Designing an antibody Fv against a DUF2007 domain-containing protein

The target is a DUF2007 domain-containing protein from Alphaproteobacteria: MPLVTLDTLFDPMAAEMMRMRLEAGGIEAVVFDAGIASLIGSGVSGVRVMVLDEDEAAARALLAEL

The starting Fv, with heavy (H:) and light (L:) chains each numbered sequentially: VH: QVQLQESGPGLVKPSQTLSLTCTVSAYSISSGYRWNWIRQHPGKGLEWIGYIAAGDRTKYNPSLKSRVTISRDTSKNQFSLKLSSVTAADTAVYYCARHVSGTRGYSWGQGTTLTVSS VL: DIQMTQSPSSLSASVGDRVTITCRASQNIYNFFAWYQQKPGKVPKPLIYSASNLQSGVPSRFSGSGSGTDFTLTISSLQPEDVATYFCHQHISSPRTFGAGTKLELK

Predicted starting complex, target first:
Amino acid sequence: MPLVTLDTLFDPMAAEMMRMRLEAGGIEAVVFDAGIASLIGSGVSGVRVMVLDEDEAAARALLAEL
Amino acid sequence: QVQLQESGPGLVKPSQTLSLTCTVSAYSISSGYRWNWIRQHPGKGLEWIGYIAAGDRTKYNPSLKSRVTISRDTSKNQFSLKLSSVTAADTAVYYCARHVSGTRGYSWGQGTTLTVSS
Amino acid sequence: DIQMTQSPSSLSASVGDRVTITCRASQNIYNFFAWYQQKPGKVPKPLIYSASNLQSGVPSRFSGSGSGTDFTLTISSLQPEDVATYFCHQHISSPRTFGAGTKLELK
Repeated sequence: MPLVTLDTLFDPMAAEMMRMRLEAGGIEAVVFDAGIASLIGSGVSGVRVMVLDEDEAAARALLAEL
Repeated sequence: QVQLQESGPGLVKPSQTLSLTCTVSAYSISSGYRWNWIRQHPGKGLEWIGYIAAGDRTKYNPSLKSRVTISRDTSKNQFSLKLSSVTAADTAVYYCARHVSGTRGYSWGQGTTLTVSS
Repeated sequence: DIQMTQSPSSLSASVGDRVTITCRASQNIYNFFAWYQQKPGKVPKPLIYSASNLQSGVPSRFSGSGSGTDFTLTISSLQPEDVATYFCHQHISSPRTFGAGTKLELK
């Protein structure tokens, strides 16, 4: 799997802030929007912040420093 | 906006080590992002060599990993490529490039031609 | 490694023609896909990011579509300044890879 989930957040703004922090540290990150179906449906999947599998350890270390 | 300029010898003999430097202006290389080397072979496509990022974290193309080192000198705002044991197959235009993924492509330097010849 | 296969390798078209270039990834790359334009004697420049979004300053005649494995670059009405080689690129995994390029010429 080339992508792994670092965190699942309910707040899209917090997810974008996390993505920006990772990018500033040189780590590619993407936010997968749970989509409008998640917002209006019964299941809560949140917004996922994802990184490359190869970057997971570095990403978690960067976020722990904060 | 960031500007990148490659510099290097232009000509290198087989078996020697290629050394290229990218000088960055208008933006600090210590601020993050990924600082890449990419090359373009004559009559062929583009090949990603690798990058250096915060904490001197590097990633290299597995096909070149045994021969490549990317490093940086933050006091000079430069990052460098060393490629050992060169052959004619390493003849190419070498680009340095900054990458901010997601919503933007590479910001490319001007390129420098390296020829490996006896 | 993820192989990026471009088609065609070259083509000739007339001013005003609709031009379509395709790229196929050897495995799912979602939208971690970009198009680059390289005019003769120039450095590559970004054209499309995230498969379908125009980079700032790129004319609206360019568009990108696709996701997963099959991607398309379209020029709705070819202009003389569009003579270039076009490269596709994936950045989901290491090594990052480019297509072999499509050389676009005027008839």

All structures and binding outcomes here are computed predictions, not measurements.

1. Substituting H:arginine 34 to isoleucine and H:lysine 59 to arginine is predicted to disfavor binding. In the starting design, H:Arg34 forms a salt bridge with target Glu23 and lies against Gly26 and Glu28, while H:Lys59 rests on target Glu54. The candidate cannot be placed reliably on the target. Losing a positive charge beside acidic residues is a plausible cause, though either substitution could be responsible. The starting design remains the incumbent.

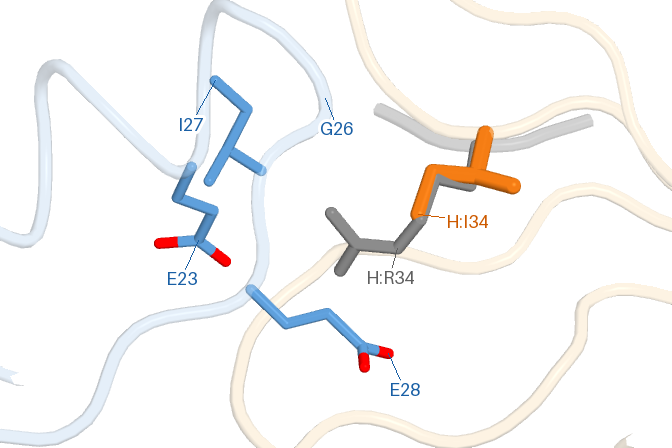
H:arginine 34 to isoleucine, with the old side chain gray, the new one orange, and target Glu23, Gly26, Ile27 and Glu28 blue. Each close-up shows one of several predicted models, with close polar atoms joined by dashes; some don't hold up in repeat predictions, and the text doesn't count them.

2. One would expect H:arginine 34 to tyrosine with H:alanine 53 to tyrosine to bind more weakly than the incumbent. The charge at H:34 is again removed, and a large ring replaces H:Ala53, which only grazes target Gly26. No dependable binding mode emerges, so lost attraction and crowding both remain conjectures.

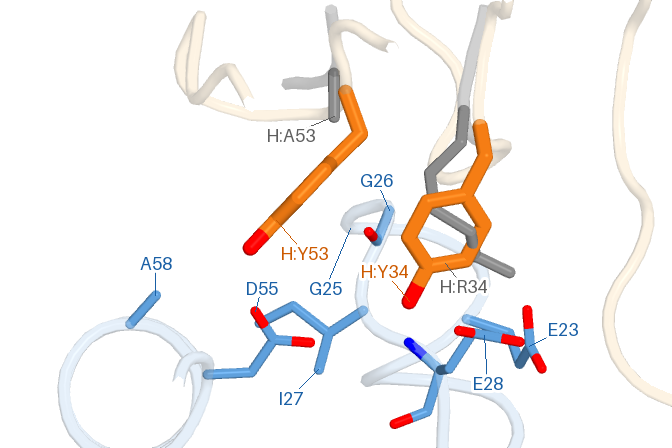
Tyrosines at H:34 and H:53, overlaid on the incumbent's pose near target Glu23, Gly26 and Glu28.

3. If we introduce H:glycine 32 to isoleucine, the prediction is looser binding. H:Gly32 lightly brushes target Ala24, and the candidate's placement is uncertain. A bulky, branched side chain may not fit so close to the target's helix.

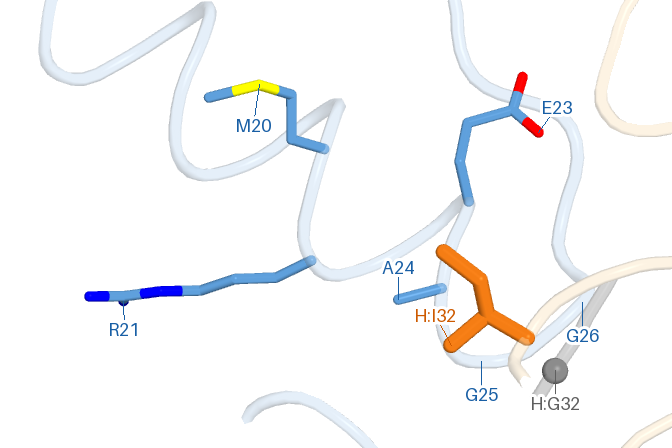
H:glycine 32 to isoleucine, overlaid on the incumbent's pose near target Ala24, Gly25 and Gly26.

4. Introducing L:serine 94 to tyrosine is expected to lower binding sharply. The small serine just reaches target Glu54, whereas the tyrosine candidate finds no convincing orientation. There may be too little room for a ring.

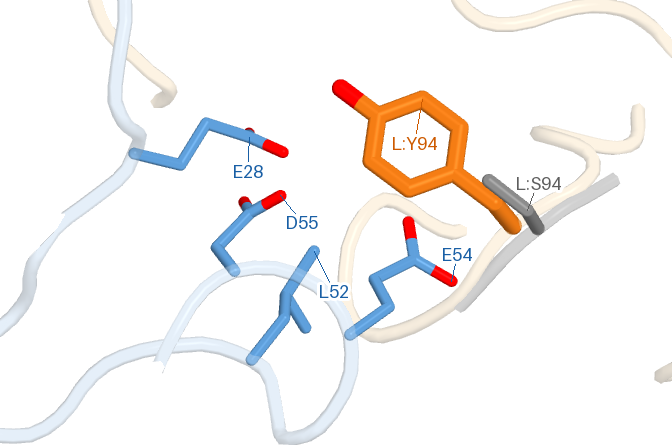
L:serine 94 to tyrosine, overlaid on the incumbent's pose near target Leu52, Glu54 and Asp55.

5. Substituting H:tyrosine 51 to glycine and L:serine 94 to arginine strongly disfavors predicted binding. H:Tyr51 has no persistent target contact at this stage, and arginine might seem a good partner for target Glu54, yet no reliable complex results. Bulk at L:94 may again be the trouble, or the tyrosine may support the neighboring loops.

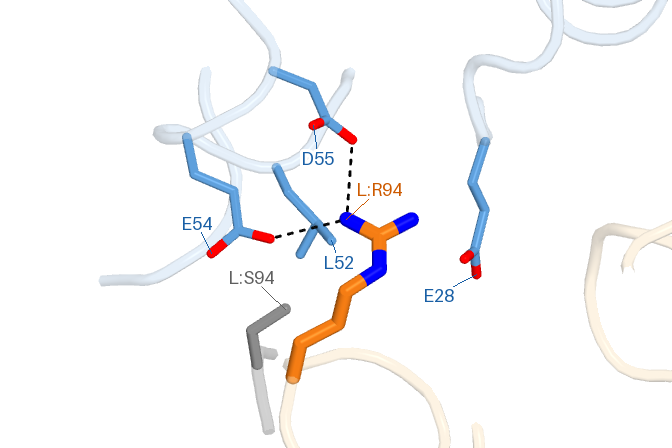
L:serine 94 to arginine, with target Glu28, Leu52, Glu54 and Asp55.

6. One would expect H:alanine 54 to leucine with H:glycine 105 to threonine to bind more tightly. Their own contacts do not explain this: H:Leu54 touches target Gly25 less than the alanine does, and H:105 has no lasting contact before or after. However, the pose shifts, bringing H:Tyr33 against target Gly26 and Ile27 and giving H:Arg57 a salt bridge with target Asp55. The benefit may be indirect, and both substitutions are carried forward.

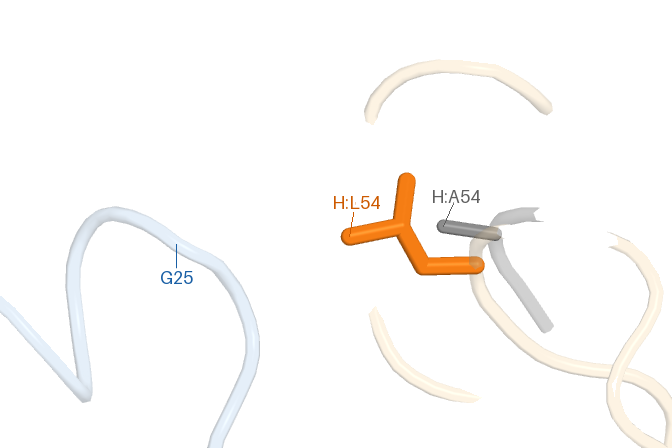
H:alanine 54 to leucine beside target Gly25, with the old binder overlaid on the new pose.

7. If we introduce L:tyrosine 30 to glycine and L:phenylalanine 32 to tyrosine, modelled binding loosens. In the incumbent, L:Tyr30 covers target Leu3 and Phe32, and L:Phe32 sits against target Leu3, Glu28, Val30 and Leu52. The candidate has no well-defined pose. Removing one ring and adding a hydroxyl to the other could each suit this largely hydrophobic patch poorly.

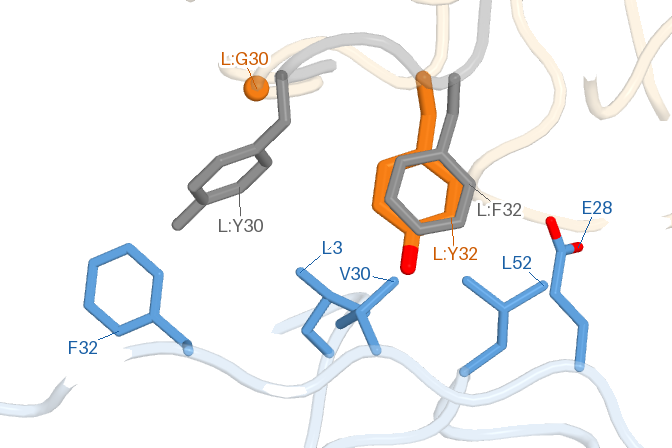
L:tyrosine 30 to glycine and L:phenylalanine 32 to tyrosine, with target Leu3, Val30, Phe32 and Leu52.

8. Introducing H:serine 31 to glycine should leave predicted binding about the same. The serine has no consistent contact, and the glycine only skims target Ala24. H:Arg34 gains a salt bridge with target Glu28, while L:Phe32 loses its contact with that residue and H:Tyr33 leaves target Gly26 and Ile27. These changes may cancel, and the incumbent stays.

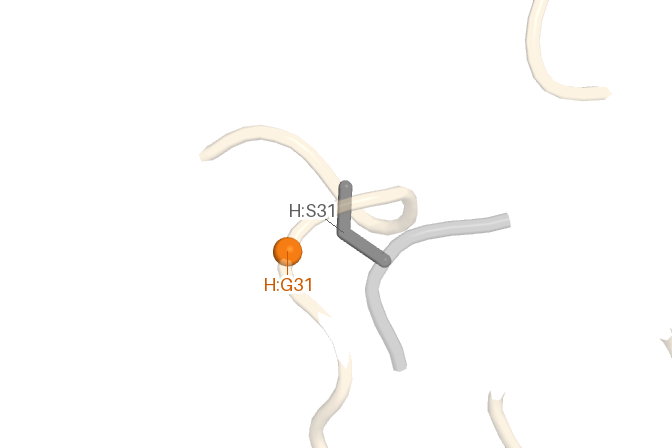
H:serine 31 to glycine, with no target residue near enough to draw.

9. Substituting H:arginine 104 to tryptophan in CDR-H3 is predicted to favor binding. The arginine forms salt bridges with target Glu23 and Glu28 and a hydrogen bond to the Ala29 backbone, but lies near the like-charged target Arg19. Tryptophan hydrogen-bonds to Glu23 and spreads across Glu23, Gly26, Ile27 and Glu28. The H:Gly102 backbone also bonds to target Glu23, although H:Tyr33 loses its packing. Broad coverage without charge repulsion seems to outweigh the salt bridges, and this candidate becomes the incumbent.

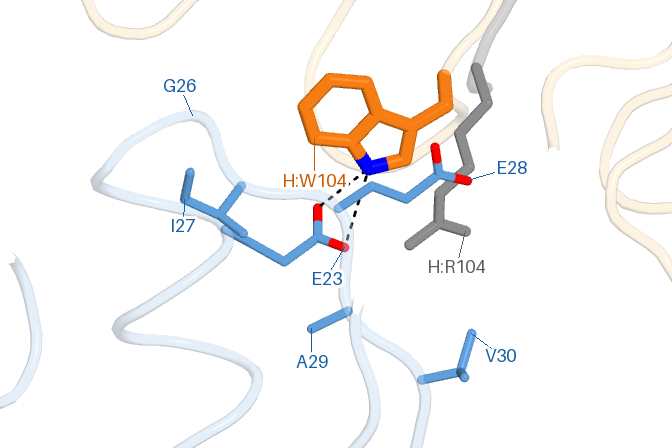
H:arginine 104 to tryptophan, with target Glu23, Gly26, Ile27 and Glu28.

10. One would expect L:isoleucine 92 to alanine to weaken binding. Isoleucine nestles against target Pro2 and Leu3, whereas alanine makes only glancing contact with Leu52 and Glu54. H:Tyr51 and L:Ser94 lose hydrogen bonds to target Glu54, and L:Tyr30 leaves target Phe32. A new bond from H:Arg34 to the target Gly26 backbone apparently does not compensate.

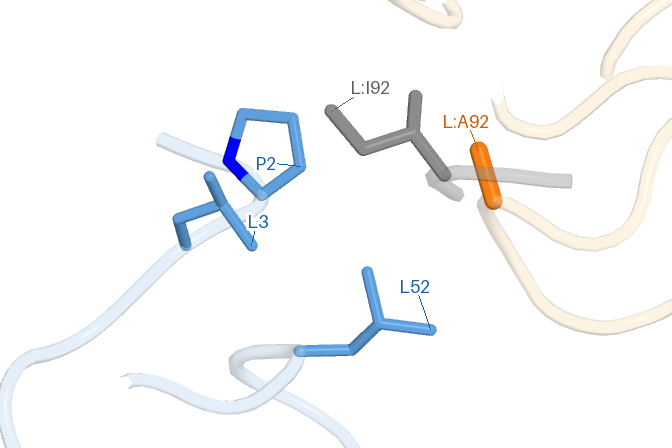
L:isoleucine 92 to alanine, with target Pro2, Leu3 and Leu52.

11. If we introduce L:isoleucine 92 to serine, we expect looser binding. Serine gives up the isoleucine's packing and scarcely reaches target Leu52. L:Tyr30 trades target Phe32 for Pro2, and H:Tyr51 again loses its bond to target Glu54. Together, the alanine and serine results suggest that this position needs hydrophobic bulk.

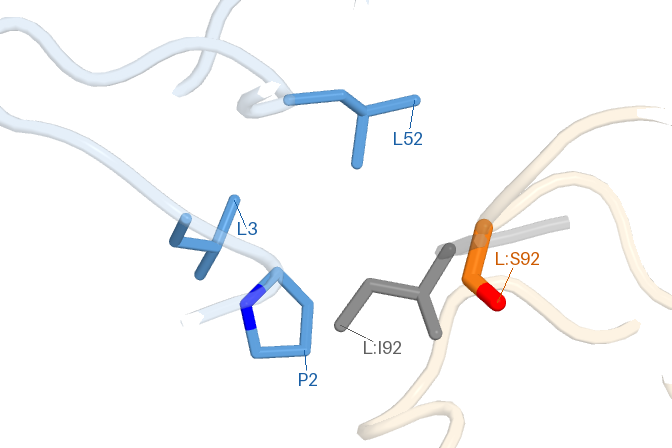
L:isoleucine 92 to serine, with target Pro2, Leu3 and Leu52.

12. Introducing H:glycine 32 to alanine is predicted to raise binding. Glycine now brushes target Gly25 and Gly26, while alanine settles against Gly25 with no other contact changing. A methyl group probably fills a gap too small for the isoleucine tried in the starting design. The alanine joins the incumbent.

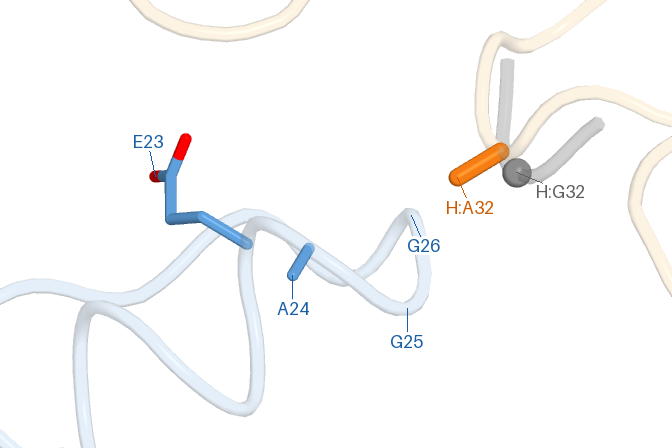
H:glycine 32 to alanine, with target Glu23, Ala24, Gly25 and Gly26.

13. Substituting H:tryptophan 104 to arginine disfavors computed binding. The salt bridges with target Glu23 and Glu28 return, but so does the closeness to Arg19. Packing against target Glu23 and Ile27 disappears, along with the H:Gly102 backbone bond and the contact between H:Lys59 and target Glu54. This supports the inference that coverage matters more than charge here.

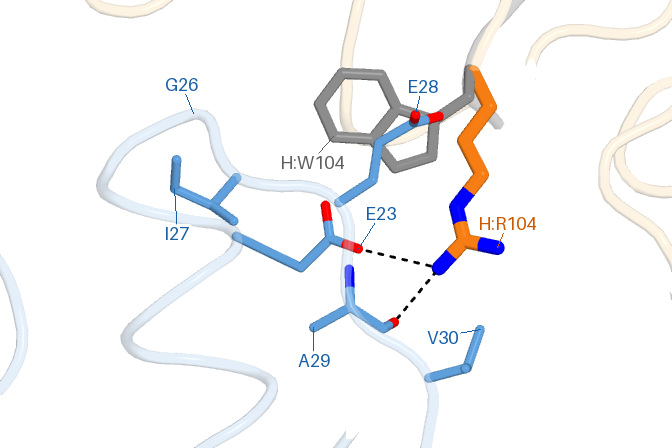
H:tryptophan 104 to arginine, with target Glu23, Ile27, Glu28 and Ala29.

14. One would expect H:tryptophan 104 to phenylalanine with L:phenylalanine 32 to asparagine to bind far more weakly. The first shrinks the ring and removes its hydrogen-bond donor to target Glu23. The second puts a polar amide where a ring meets target Leu3, Val30 and Leu52. No trustworthy pose results, and the two effects cannot be separated.

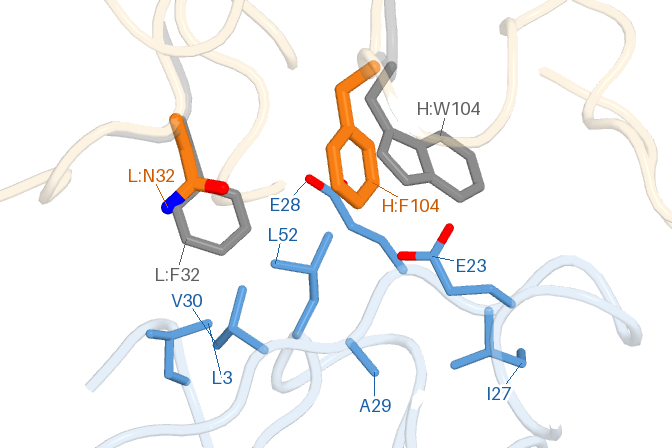
Phenylalanine at H:104 and asparagine at L:32, overlaid on the incumbent's pose near target Leu3, Glu23, Glu28 and Val30.

15. If we introduce H:alanine 32 to glycine and L:tyrosine 30 to arginine, the prediction is looser binding. Glycine exchanges packing against target Gly25 for a backbone hydrogen bond with Gly26. L:Arg30 still lies on target Leu3 and Phe32, but H:Tyr51 loses its bond to target Glu54. Candidate 12 suggests that the missing methyl contributes, leaving the arginine's own effect unclear.

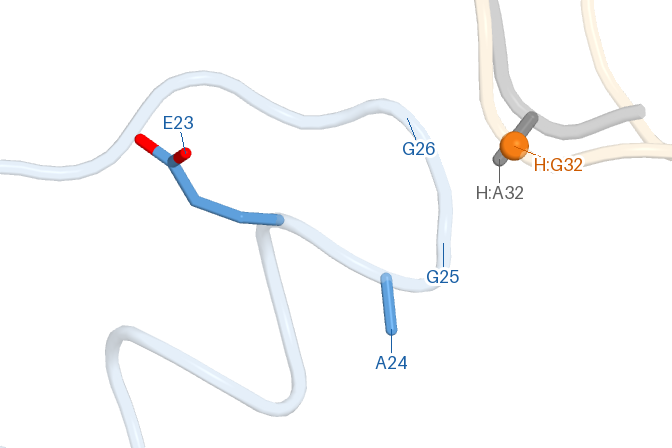
H:alanine 32 to glycine, with target Glu23, Ala24, Gly25 and Gly26.

16. Introducing L:histidine 91 to tyrosine and L:arginine 96 to aspartate is expected to lower binding greatly. In the incumbent, L:His91 hydrogen-bonds to target Glu28 and L:Arg96 forms a salt bridge with target Glu54. The candidate cannot be positioned with confidence. Aspartate would likely repel this acidic surface, and the larger tyrosine may also fit poorly.

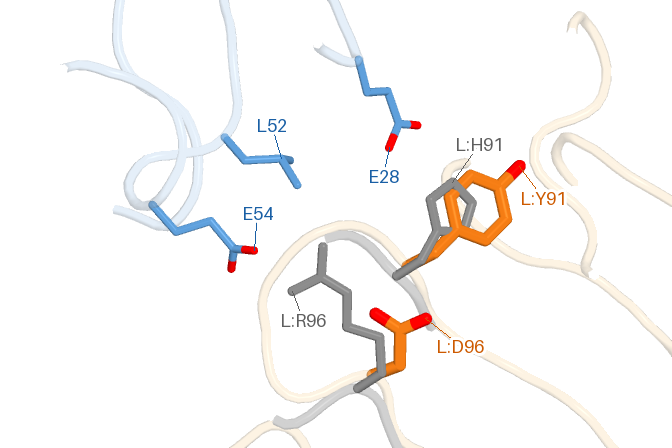
Tyrosine at L:91 and aspartate at L:96, overlaid on the incumbent's pose near target Glu28, Leu52 and Glu54.

17. Substituting H:arginine 57 to glutamine and L:isoleucine 92 to tyrosine strongly disfavors predicted binding. H:Arg57 pairs with target Asp55 and leans on Ala58, while glutamine holds neither. L:Tyr92 keeps contact with target Pro2 and Leu3 and adds Leu52, but the H:Gly102 bond to target Glu23 is lost. The missing salt bridge is a likely cause, though the tyrosine may share the blame.

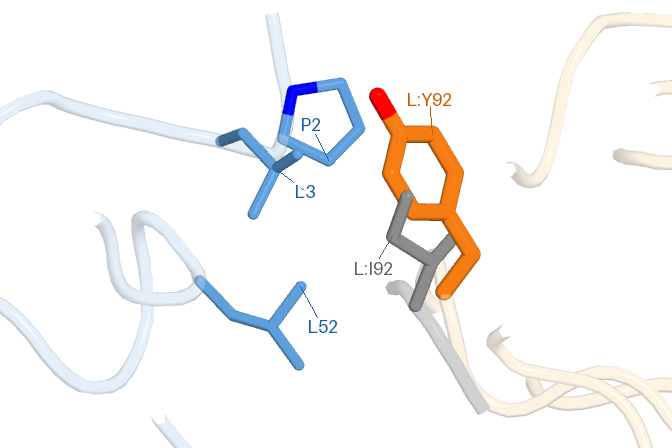
L:isoleucine 92 to tyrosine, with target Pro2, Leu3 and Leu52.

18. One would expect H:arginine 34 to lysine with H:histidine 99 to phenylalanine to bind more tightly. H:Arg34 by now forms its salt bridge with target Asp55, and lysine preserves it. H:Phe99 rests against target Glu28, where histidine has no stable contact. H:Trp104 loses its hydrogen bond to target Glu23, which suggests that its main value is packing. Both substitutions are kept, and neither can be credited alone.

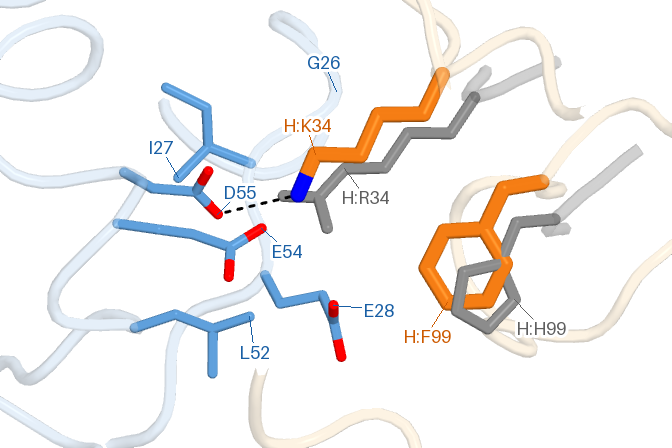
H:arginine 34 to lysine and H:histidine 99 to phenylalanine, with target Glu28, Glu54 and Asp55.

Candidate 18 is the best design overall, with a confidently modelled interface and far better predicted binding than the start. It carries H:Ala32, H:Lys34, H:Leu54, H:Phe99, H:Trp104 and H:Thr105, with the light chain unchanged.

Its sequence: VH: QVQLQESGPGLVKPSQTLSLTCTVSAYSISSAYKWNWIRQHPGKGLEWIGYIALGDRTKYNPSLKSRVTISRDTSKNQFSLKLSSVTAADTAVYYCARFVSGTWTYSWGQGTTLTVSS VL: DIQMTQSPSSLSASVGDRVTITCRASQNIYNFFAWYQQKPGKVPKPLIYSASNLQSGVPSRFSGSGSGTDFTLTISSLQPEDVATYFCHQHISSPRTFGAGTKLELK

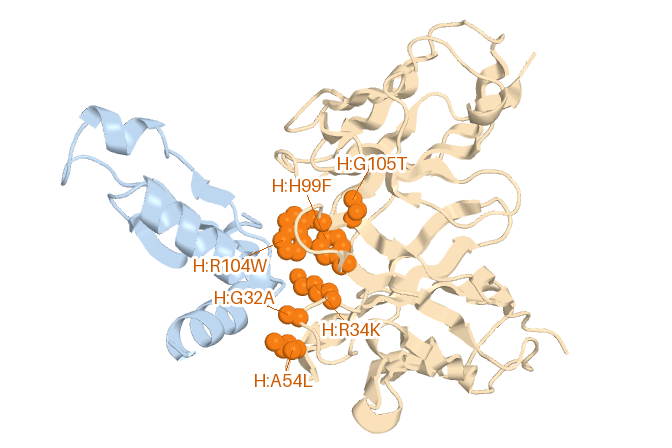
The final complex, with the target pale blue, the binder pale orange, and side chains that differ from the start as orange spheres.

The predictions favor a binder that covers the target's Glu23 to Glu28 stretch with a broad tryptophan at H:104 and a small alanine at H:32, accompanied in the best design by H:Phe99. Over the target's hydrophobic Pro2, Leu3, Val30, Phe32 and Leu52, they favor keeping rings at L:30 and L:32 and isoleucine at L:92. For the target's acidic residues, they favor positive charges at H:34 and H:57 facing Asp55 and at L:96 facing Glu54, with hydrogen bonds from H:Tyr51 and L:Ser94 to Glu54 and from L:His91 to Glu28.

They argue against bulk at H:32 or L:94, small side chains at L:92, and arginine at H:104. On the less direct evidence of paired substitutions, they also discourage removing the positive charge at H:34, H:57 or L:96, or making L:32 more polar.